# Designing a nanobody against a Rhizobium DUF1902 protein

The target, a DUF1902 domain-containing protein from Rhizobium: MTTIKRYQVEQHTACDGWTNTWTEEEGGETTLQTFSSRAEAMAALTEFLEDLRVAVEAGDMAETYHRADFRVRAVRSRAGVEA

The starting nanobody, numbered sequentially along the chain: QVQLQESGGGLVQPGGSLRLSCAASGRTYSNDITSWFRQAPGKEREFVAVAIWSIDKTFYADSVQGRFTVSRDDAKNTVYLQMNSLKPEDTAVYYCAIKSYGSGSRAKTYWGQGTQVTVSA

Backbone model:
């Protein structure tokens, strides 16, 4: 069995630690979202965090979300899934 | 490759309630950010609400806080906007939008065509 390196975004939670809550849903199937490169995962995370910051500011809330609460982690997956 | 279909708009009296639906078809992601906007004739589009599902947070414009609620039915890939205590100033075309952070693509924003909400005495 051949596996390949992929990347996922994980969020740190106080109770459960680092967890990948980013999933893909299609045709009634739920799978963990992964990226083919670290750069793609980082770009997605960076854009998500900017949108999060804008949303919090628009809602006039004091709560902030820090980049340190998220990370990109390498994982292994079965080969041949790249589109 | 997400298509959005909005429904639930209509004519209602002040103080009434409506529930708008935004049904998504195609591939969706748990990190999608779902927003509702509205636009009255001759005015700029106005933010109404945003739901950030991956962190379980919702935010609302001051003008609708406490009256509007966003929710989701994951099994139906449908987002709802429950609008209570409606006022004439809520009259507008309401749009849902989804911003996706999908694999292999840059983030993209998908829009529905809008649904008319009219609140009049």
């Amino acid at each position: 069995m051949t596996t390949i390196k992929r990347y996922q975004v994980e969020q740190h939670t106080a109770c459960d630690g680092w967890t990948n809550t980013w999933t893909e849903e299609e045709g009634g199937e739920t799978t963990l979202q992964t990226f083919s490169s670290r750069a793609e995962a980082m770009a997605a995370l960076t854009e998500f965090l900017e949108d999060l910051r804008v949303a919090v500011e628009a809602g006039d809330m004091a709560e902030t979300y820090h980049r340190a609460d998220f990370r990109v982690r390498a994982v292994r997956s079965r080969a041949g899934v790249e589109a | 490759q997400v298509q959005l279909q909005e429904s639930g708009g209509g004519l209602v009296q002040p103080g009434g309630s409506l529930r708008l639906s935004c049904a998504a078809s195609g591939r969706t992601y748990s990190n999608d950010i779902t927003s509702w906007f509205r636009q009255a004739p001759g005015k700029e589009r106005e933010f109404v609400a945003v739901a950030i599902w991956s962190i379980d947070k919702t935010f609302y414009a001051d003008s609708v806080q406490g009256r509007f609620t966003v929710s989701r039915d994951d099994a139906k890939n449908t987002v709802y906007l429950q609008m209570n205590s409606l006022k004439p100033e809520d009259t507008a075309v309401y749009y849902c939008a989804i911003k996706s952070y999908g694999s292999g693509s840059r983030a993209k924003t998908y829009w529905g065509q809008g649904t008319q909400v009219t609140v009049s005495a």

Every structure and binding outcome here is predicted from a modeled interface, not measured.

## The loops facing the target's helices

Q: Does pairing F59I with Y101W improve predicted binding, or is it a liability?

A: It's a major liability. The nanobody's F59 lies against target A55, V56, G59 and M61, while its Y101 rests on target E47, F48 and D51 and hydrogen-bonds to D51. The variant gives up a ring and a hydroxyl, and cannot be placed reliably on the target. Either loss could be responsible.

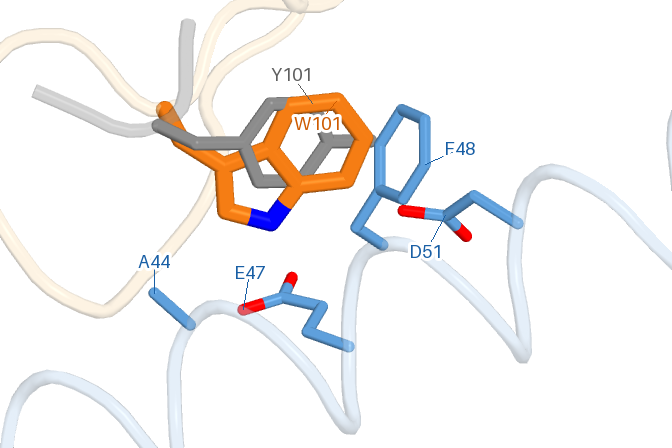
Y101W near target A44, E47, F48 and D51, with the old side chain gray, the new one orange and target residues blue. Here and below, any dashes link polar atoms that lie close in one sampled model; only those that persist from model to model count as bonds in the text.

Q: What do S30R, I52S, K99T and Y101W together do to predicted binding?

A: They weaken it sharply, leaving no dependable model of the complex. Among the changes, threonine cannot make the salt bridges from the nanobody's K99 to target E47 and D51, and serine removes nonpolar bulk beside target F48 and L52. No single mutation can be blamed.

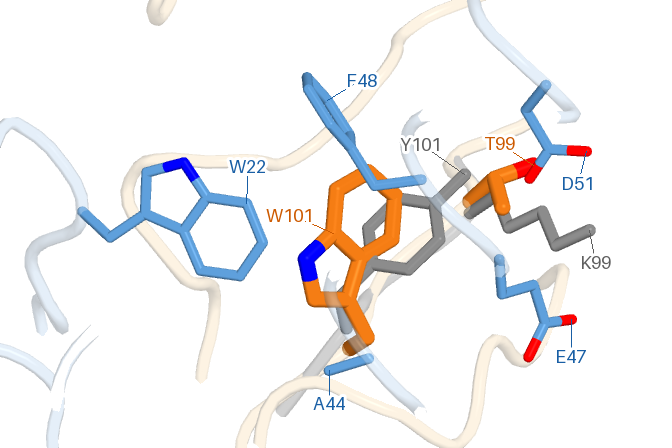
Y101W and K99T laid onto the earlier design's pose, near target W22, E47, F48 and D51.

Q: Is predicted binding enhanced by the N31M, S54G, I55A and Y101R variant?

A: No, it's diminished, and the arrangement becomes uncertain. Methionine cannot reproduce the hydrogen bond from the nanobody's N31 to target Q33, and alanine shortens I55, which reaches target L52 and Y65. Arginine might suit the nearby acids but lacks Y101's ring. These effects can't be separated.

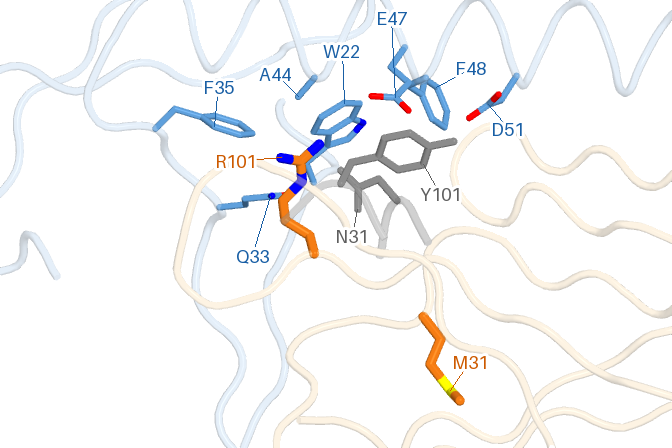
Y101R and N31M laid onto the earlier design's pose, near target W22, Q33, F48 and D51.

## The strand edge and nearby contacts

Q: Does S30K improve predicted binding, or is it a liability?

A: It's a liability. The nanobody's S30, in CDR1, hydrogen-bonds to the backbone of target T21 and T23 and to the T23 side chain. With lysine, no trustworthy complex emerges. A long side chain probably fits poorly where the backbones run so close.

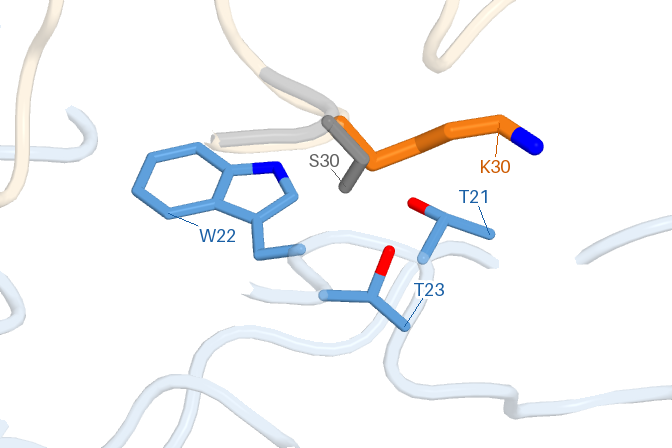
S30K beside target T21, W22 and T23.

Q: What do S54N, Y101F, G102K and S103Q together do to predicted binding?

A: They weaken it, and the nanobody's placement is unresolved. Phenylalanine keeps Y101's ring but drops the hydroxyl that can bond to target D51. The nanobody also loses S103, which bonds to target T34's backbone, and gains bulk at the lightly engaged positions 54 and 102. Any of these could matter.

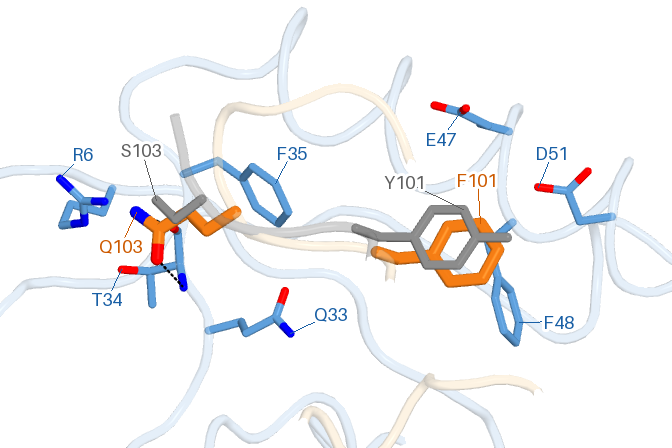
Y101F and S103Q near target Q33, T34, F48 and D51.

Q: Is predicted binding enhanced by the S30N variant?

A: No, it's diminished, with no reliable structure to inspect. Asparagine can form hydrogen bonds, but its amide is larger and shaped differently from serine's hydroxyl. Polarity alone seems insufficient beside target T21 and T23.

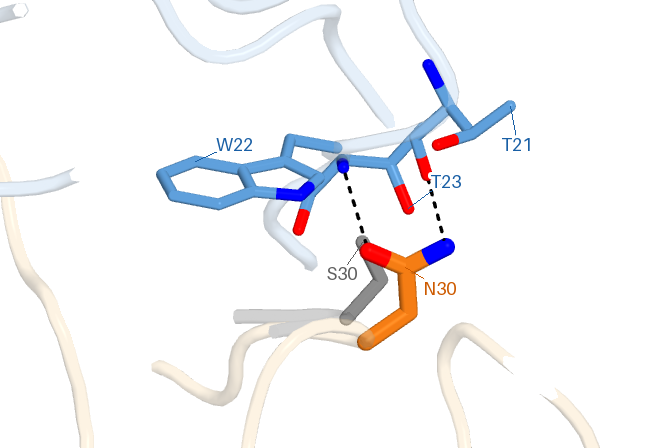
S30N beside target T21, W22 and T23.

Q: Does S30F improve predicted binding, or is it a liability?

A: It's a liability, and the complex is again uncertain. Phenylalanine brings a bulky ring and no hydroxyl to the target's strand edge. Charged, polar and aromatic replacements have all fared worse, suggesting that serine's small size and bonding geometry both count.

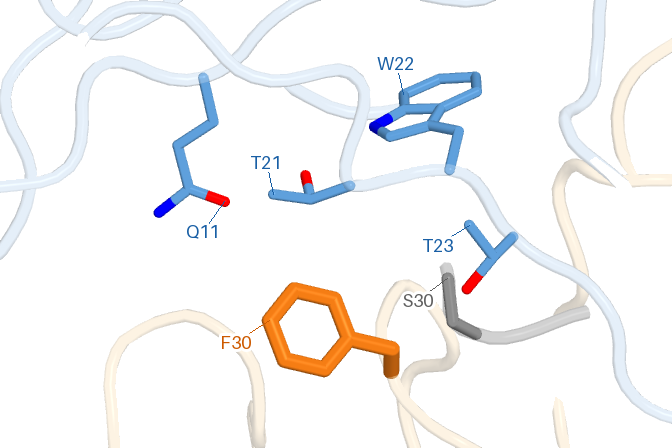
S30F beside target Q11, T21, W22 and T23.

## Around the target's F48

Q: What does I52N do to predicted binding?

A: It weakens it. The nanobody's I52, in CDR2, nestles against target F48 and L52, whereas the asparagine variant cannot be positioned with confidence. Burying an amide against these nonpolar side chains is likely costly. The starting design remains the best so far.

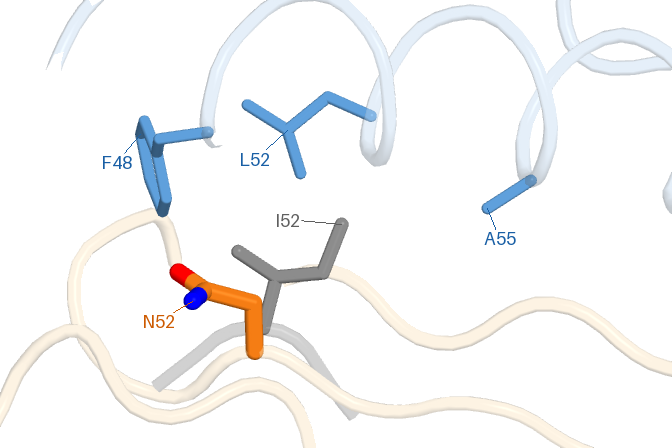
I52N facing target F48, L52 and A55.

Q: Is predicted binding enhanced by the W53R and G102S variant?

A: Yes, enhanced, and both mutations carry forward. The nanobody's W53 has no consistent contact, while R53 forms a salt bridge with target E25. S102 grazes target Q33 and F35, as glycine does, and also A44. Elsewhere, the nanobody's Y101 gains contact with target W22 and its framework F47 with target A58, while its A107 stops resting on target E47. The salt bridge may help, but neither mutation is tested alone.

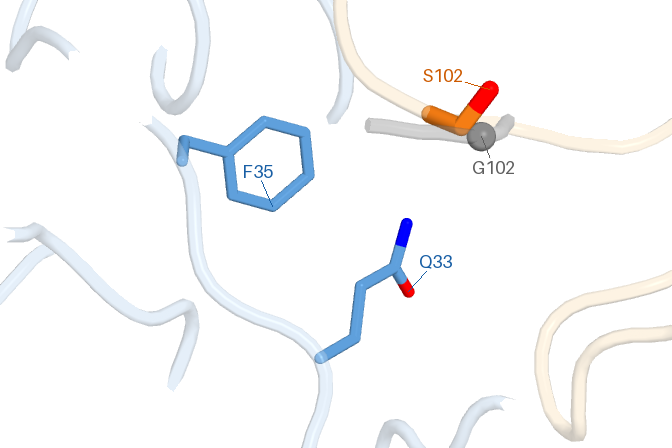
G102S beside target Q33 and F35.

Q: Does N31W improve predicted binding, or is it a liability?

A: It's a severe liability. In the best design so far, the nanobody's N31 tucks against target W22 and F48 and hydrogen-bonds to Q33. Tryptophan yields no credible complex. Despite the aromatic neighbors, the site probably lacks room for it.

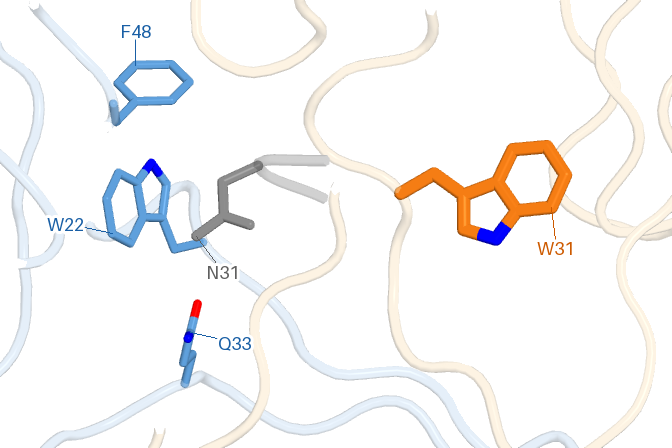
N31W laid onto the earlier design's pose, near target W22, Q33 and F48.

Q: What do Y101D and R106Y together do to predicted binding?

A: They weaken it greatly, and no clear arrangement survives. Aspartate replaces the nanobody's Y101 ring with a negative charge near target E47 and D51, while R106Y removes a positive charge that skims E47. Repulsion and lost packing are plausible causes, though neither mutation is isolated.

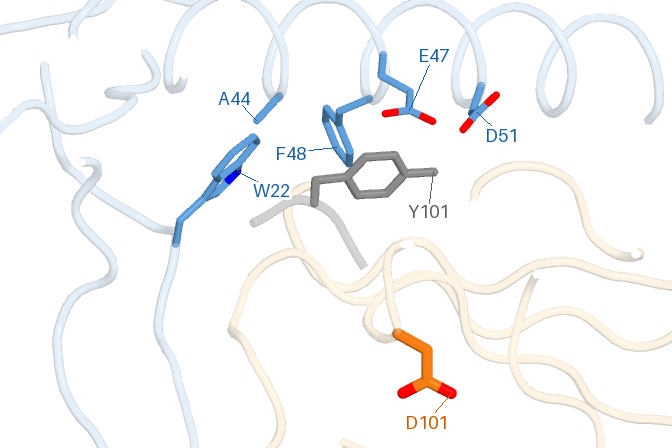
Y101D laid onto the earlier design's pose, near target W22, E47, F48 and D51.

Q: Is predicted binding enhanced by the S54M, Y101M, S102H and G104K variant?

A: No, it's diminished. The nanobody's M54 settles against target T21, W22 and F48, which serine only brushes, while H102 and K104 stay peripheral. M101 still touches target F48 and D51 but loses tyrosine's packing with W22 and E47 and the hydrogen bonds to Q33 and D51. The nanobody's I52 and I55 also slip off target F48 and L52, respectively. These losses appear to outweigh the gain.

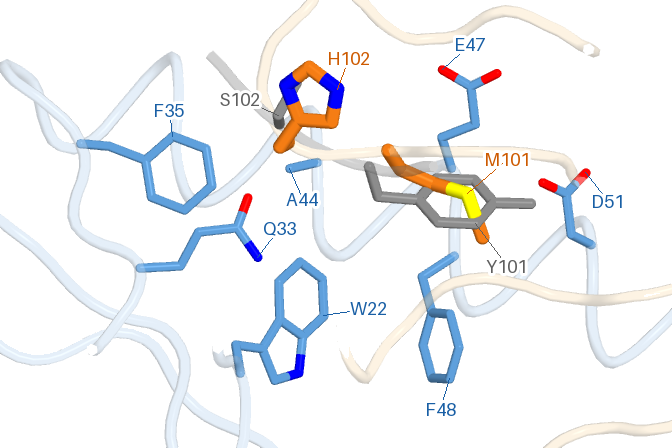
Y101M and S102H near target W22, Q33, F35, F48 and D51.

Q: Does combining I33F, I52V, S54N and F59W improve predicted binding, or is it a liability?

A: It improves it, and all four carry forward. The nanobody's F33 keeps isoleucine's contacts with target F48 and D51 and adds L52. W59 extends beyond target V56 and M61 to L52, A55 and G59. V52 stays against target F48, and N54 makes only glancing contact. Fuller coverage of this nonpolar surface may explain the gain, even though the nanobody's N31 loses its bond to target Q33 and its K99 fits less closely against target D51.

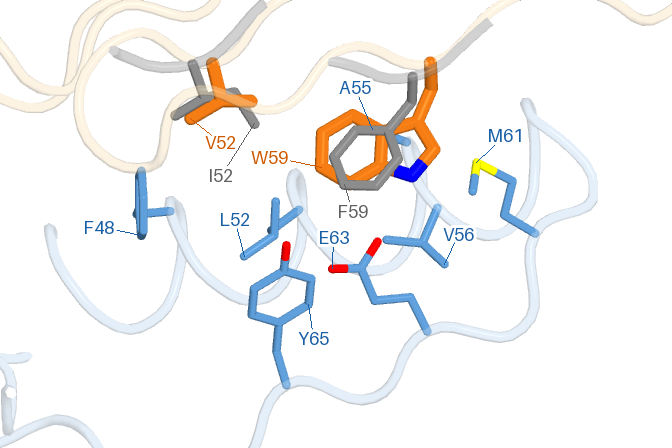
F59W and I52V near target F48, L52, A55, V56 and M61.

## The rim and the helical face

Q: What does N54S do to predicted binding?

A: It strengthens it, making this the best design so far. Both side chains only brush target T21, W22 and F48, with serine also grazing Q11, but the nanobody's N31 regains its hydrogen bond to target Q33. Serine may let the neighboring loop settle. The previous variant apparently improved in spite of S54N.

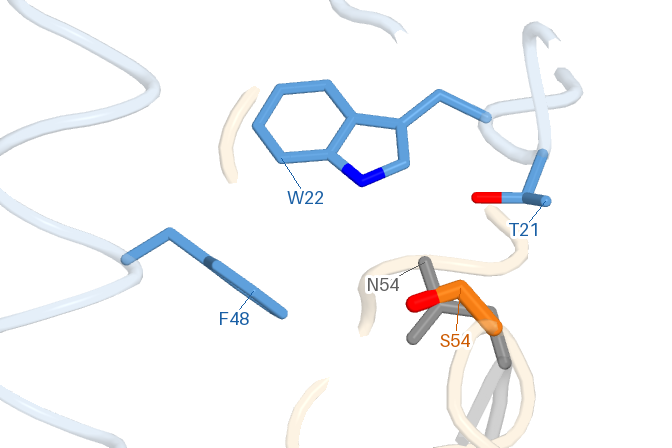
N54S beside target T21, W22 and F48.

Q: Is predicted binding enhanced by the F33L variant?

A: No, it's essentially unaltered, so F33 stays. Leucine keeps the contacts with target F48 and D51 but loses L52. That extra reach seems to matter little, and an aromatic ring appears optional here.

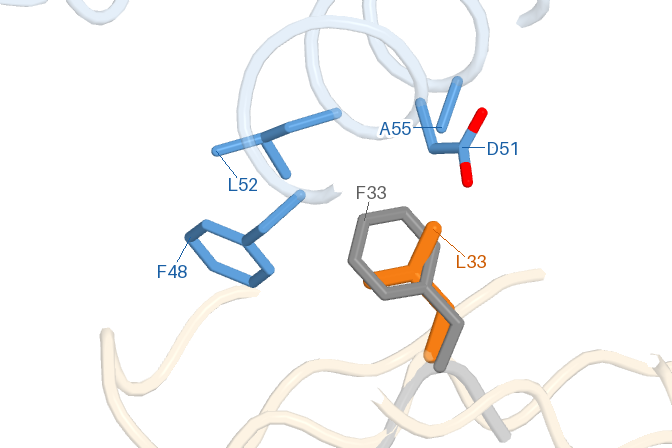
F33L facing target F48, D51, L52 and A55.

Q: Does R27T improve predicted binding, or is it a liability?

A: Neither; it's neutral, and R27 is kept. The nanobody's arginine forms salt bridges with target E24 and E26. Threonine still touches both and hydrogen-bonds to E26. That bond may compensate, or the salt bridges may be worth little once competition with water is counted.

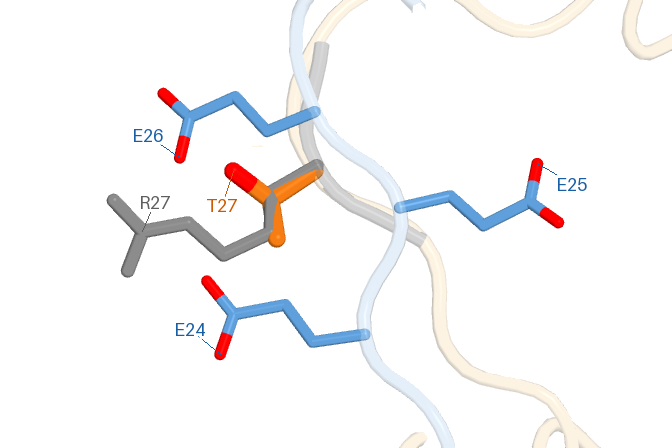
R27T beside target E24, E25 and E26.

## The whole interface

The best design overall carries I33F, I52V, W53R, F59W and G102S. It has a confidently modeled interface and is predicted to bind far better than the starting nanobody.

Its sequence: QVQLQESGGGLVQPGGSLRLSCAASGRTYSNDFTSWFRQAPGKEREFVAVAVRSIDKTWYADSVQGRFTVSRDDAKNTVYLQMNSLKPEDTAVYYCAIKSYSSGSRAKTYWGQGTQVTVSA

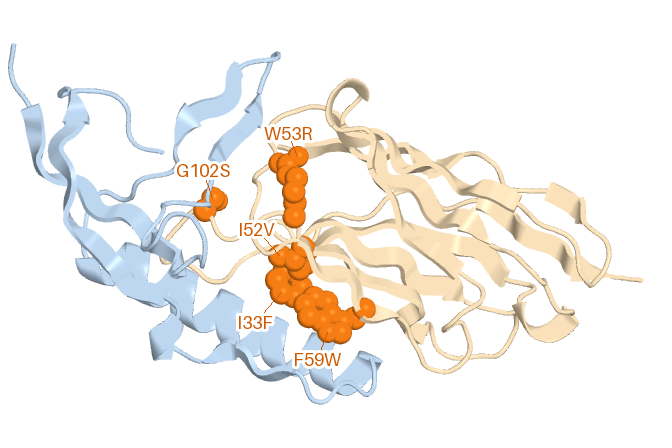
The final complex, with the target pale blue, the nanobody pale orange and side chains that differ from the start as orange spheres.

The predictions favor covering the target's F48, L52, A55, V56 and M61 with nonpolar side chains: phenylalanine or leucine at nanobody position 33, valine or isoleucine at 52, isoleucine at 55 and tryptophan at 59. Along the target's strand edge and beside its W22, they favor the small, polar S30 and N31, with serine over asparagine at 54.

The target's acidic E47 and D51 are met by the nanobody's K99 and Y101. Every variant replacing that tyrosine fares worse, although each carries other mutations too. The nanobody's K57 pairs with target E63, but not every charge pair looks essential: R27 can become threonine, and R53's bridge to target E25 is not among the final model's contacts.

The predictions argue against larger side chains at nanobody positions 30 and 31, a polar one at 52 and, more tentatively, an acid at 101.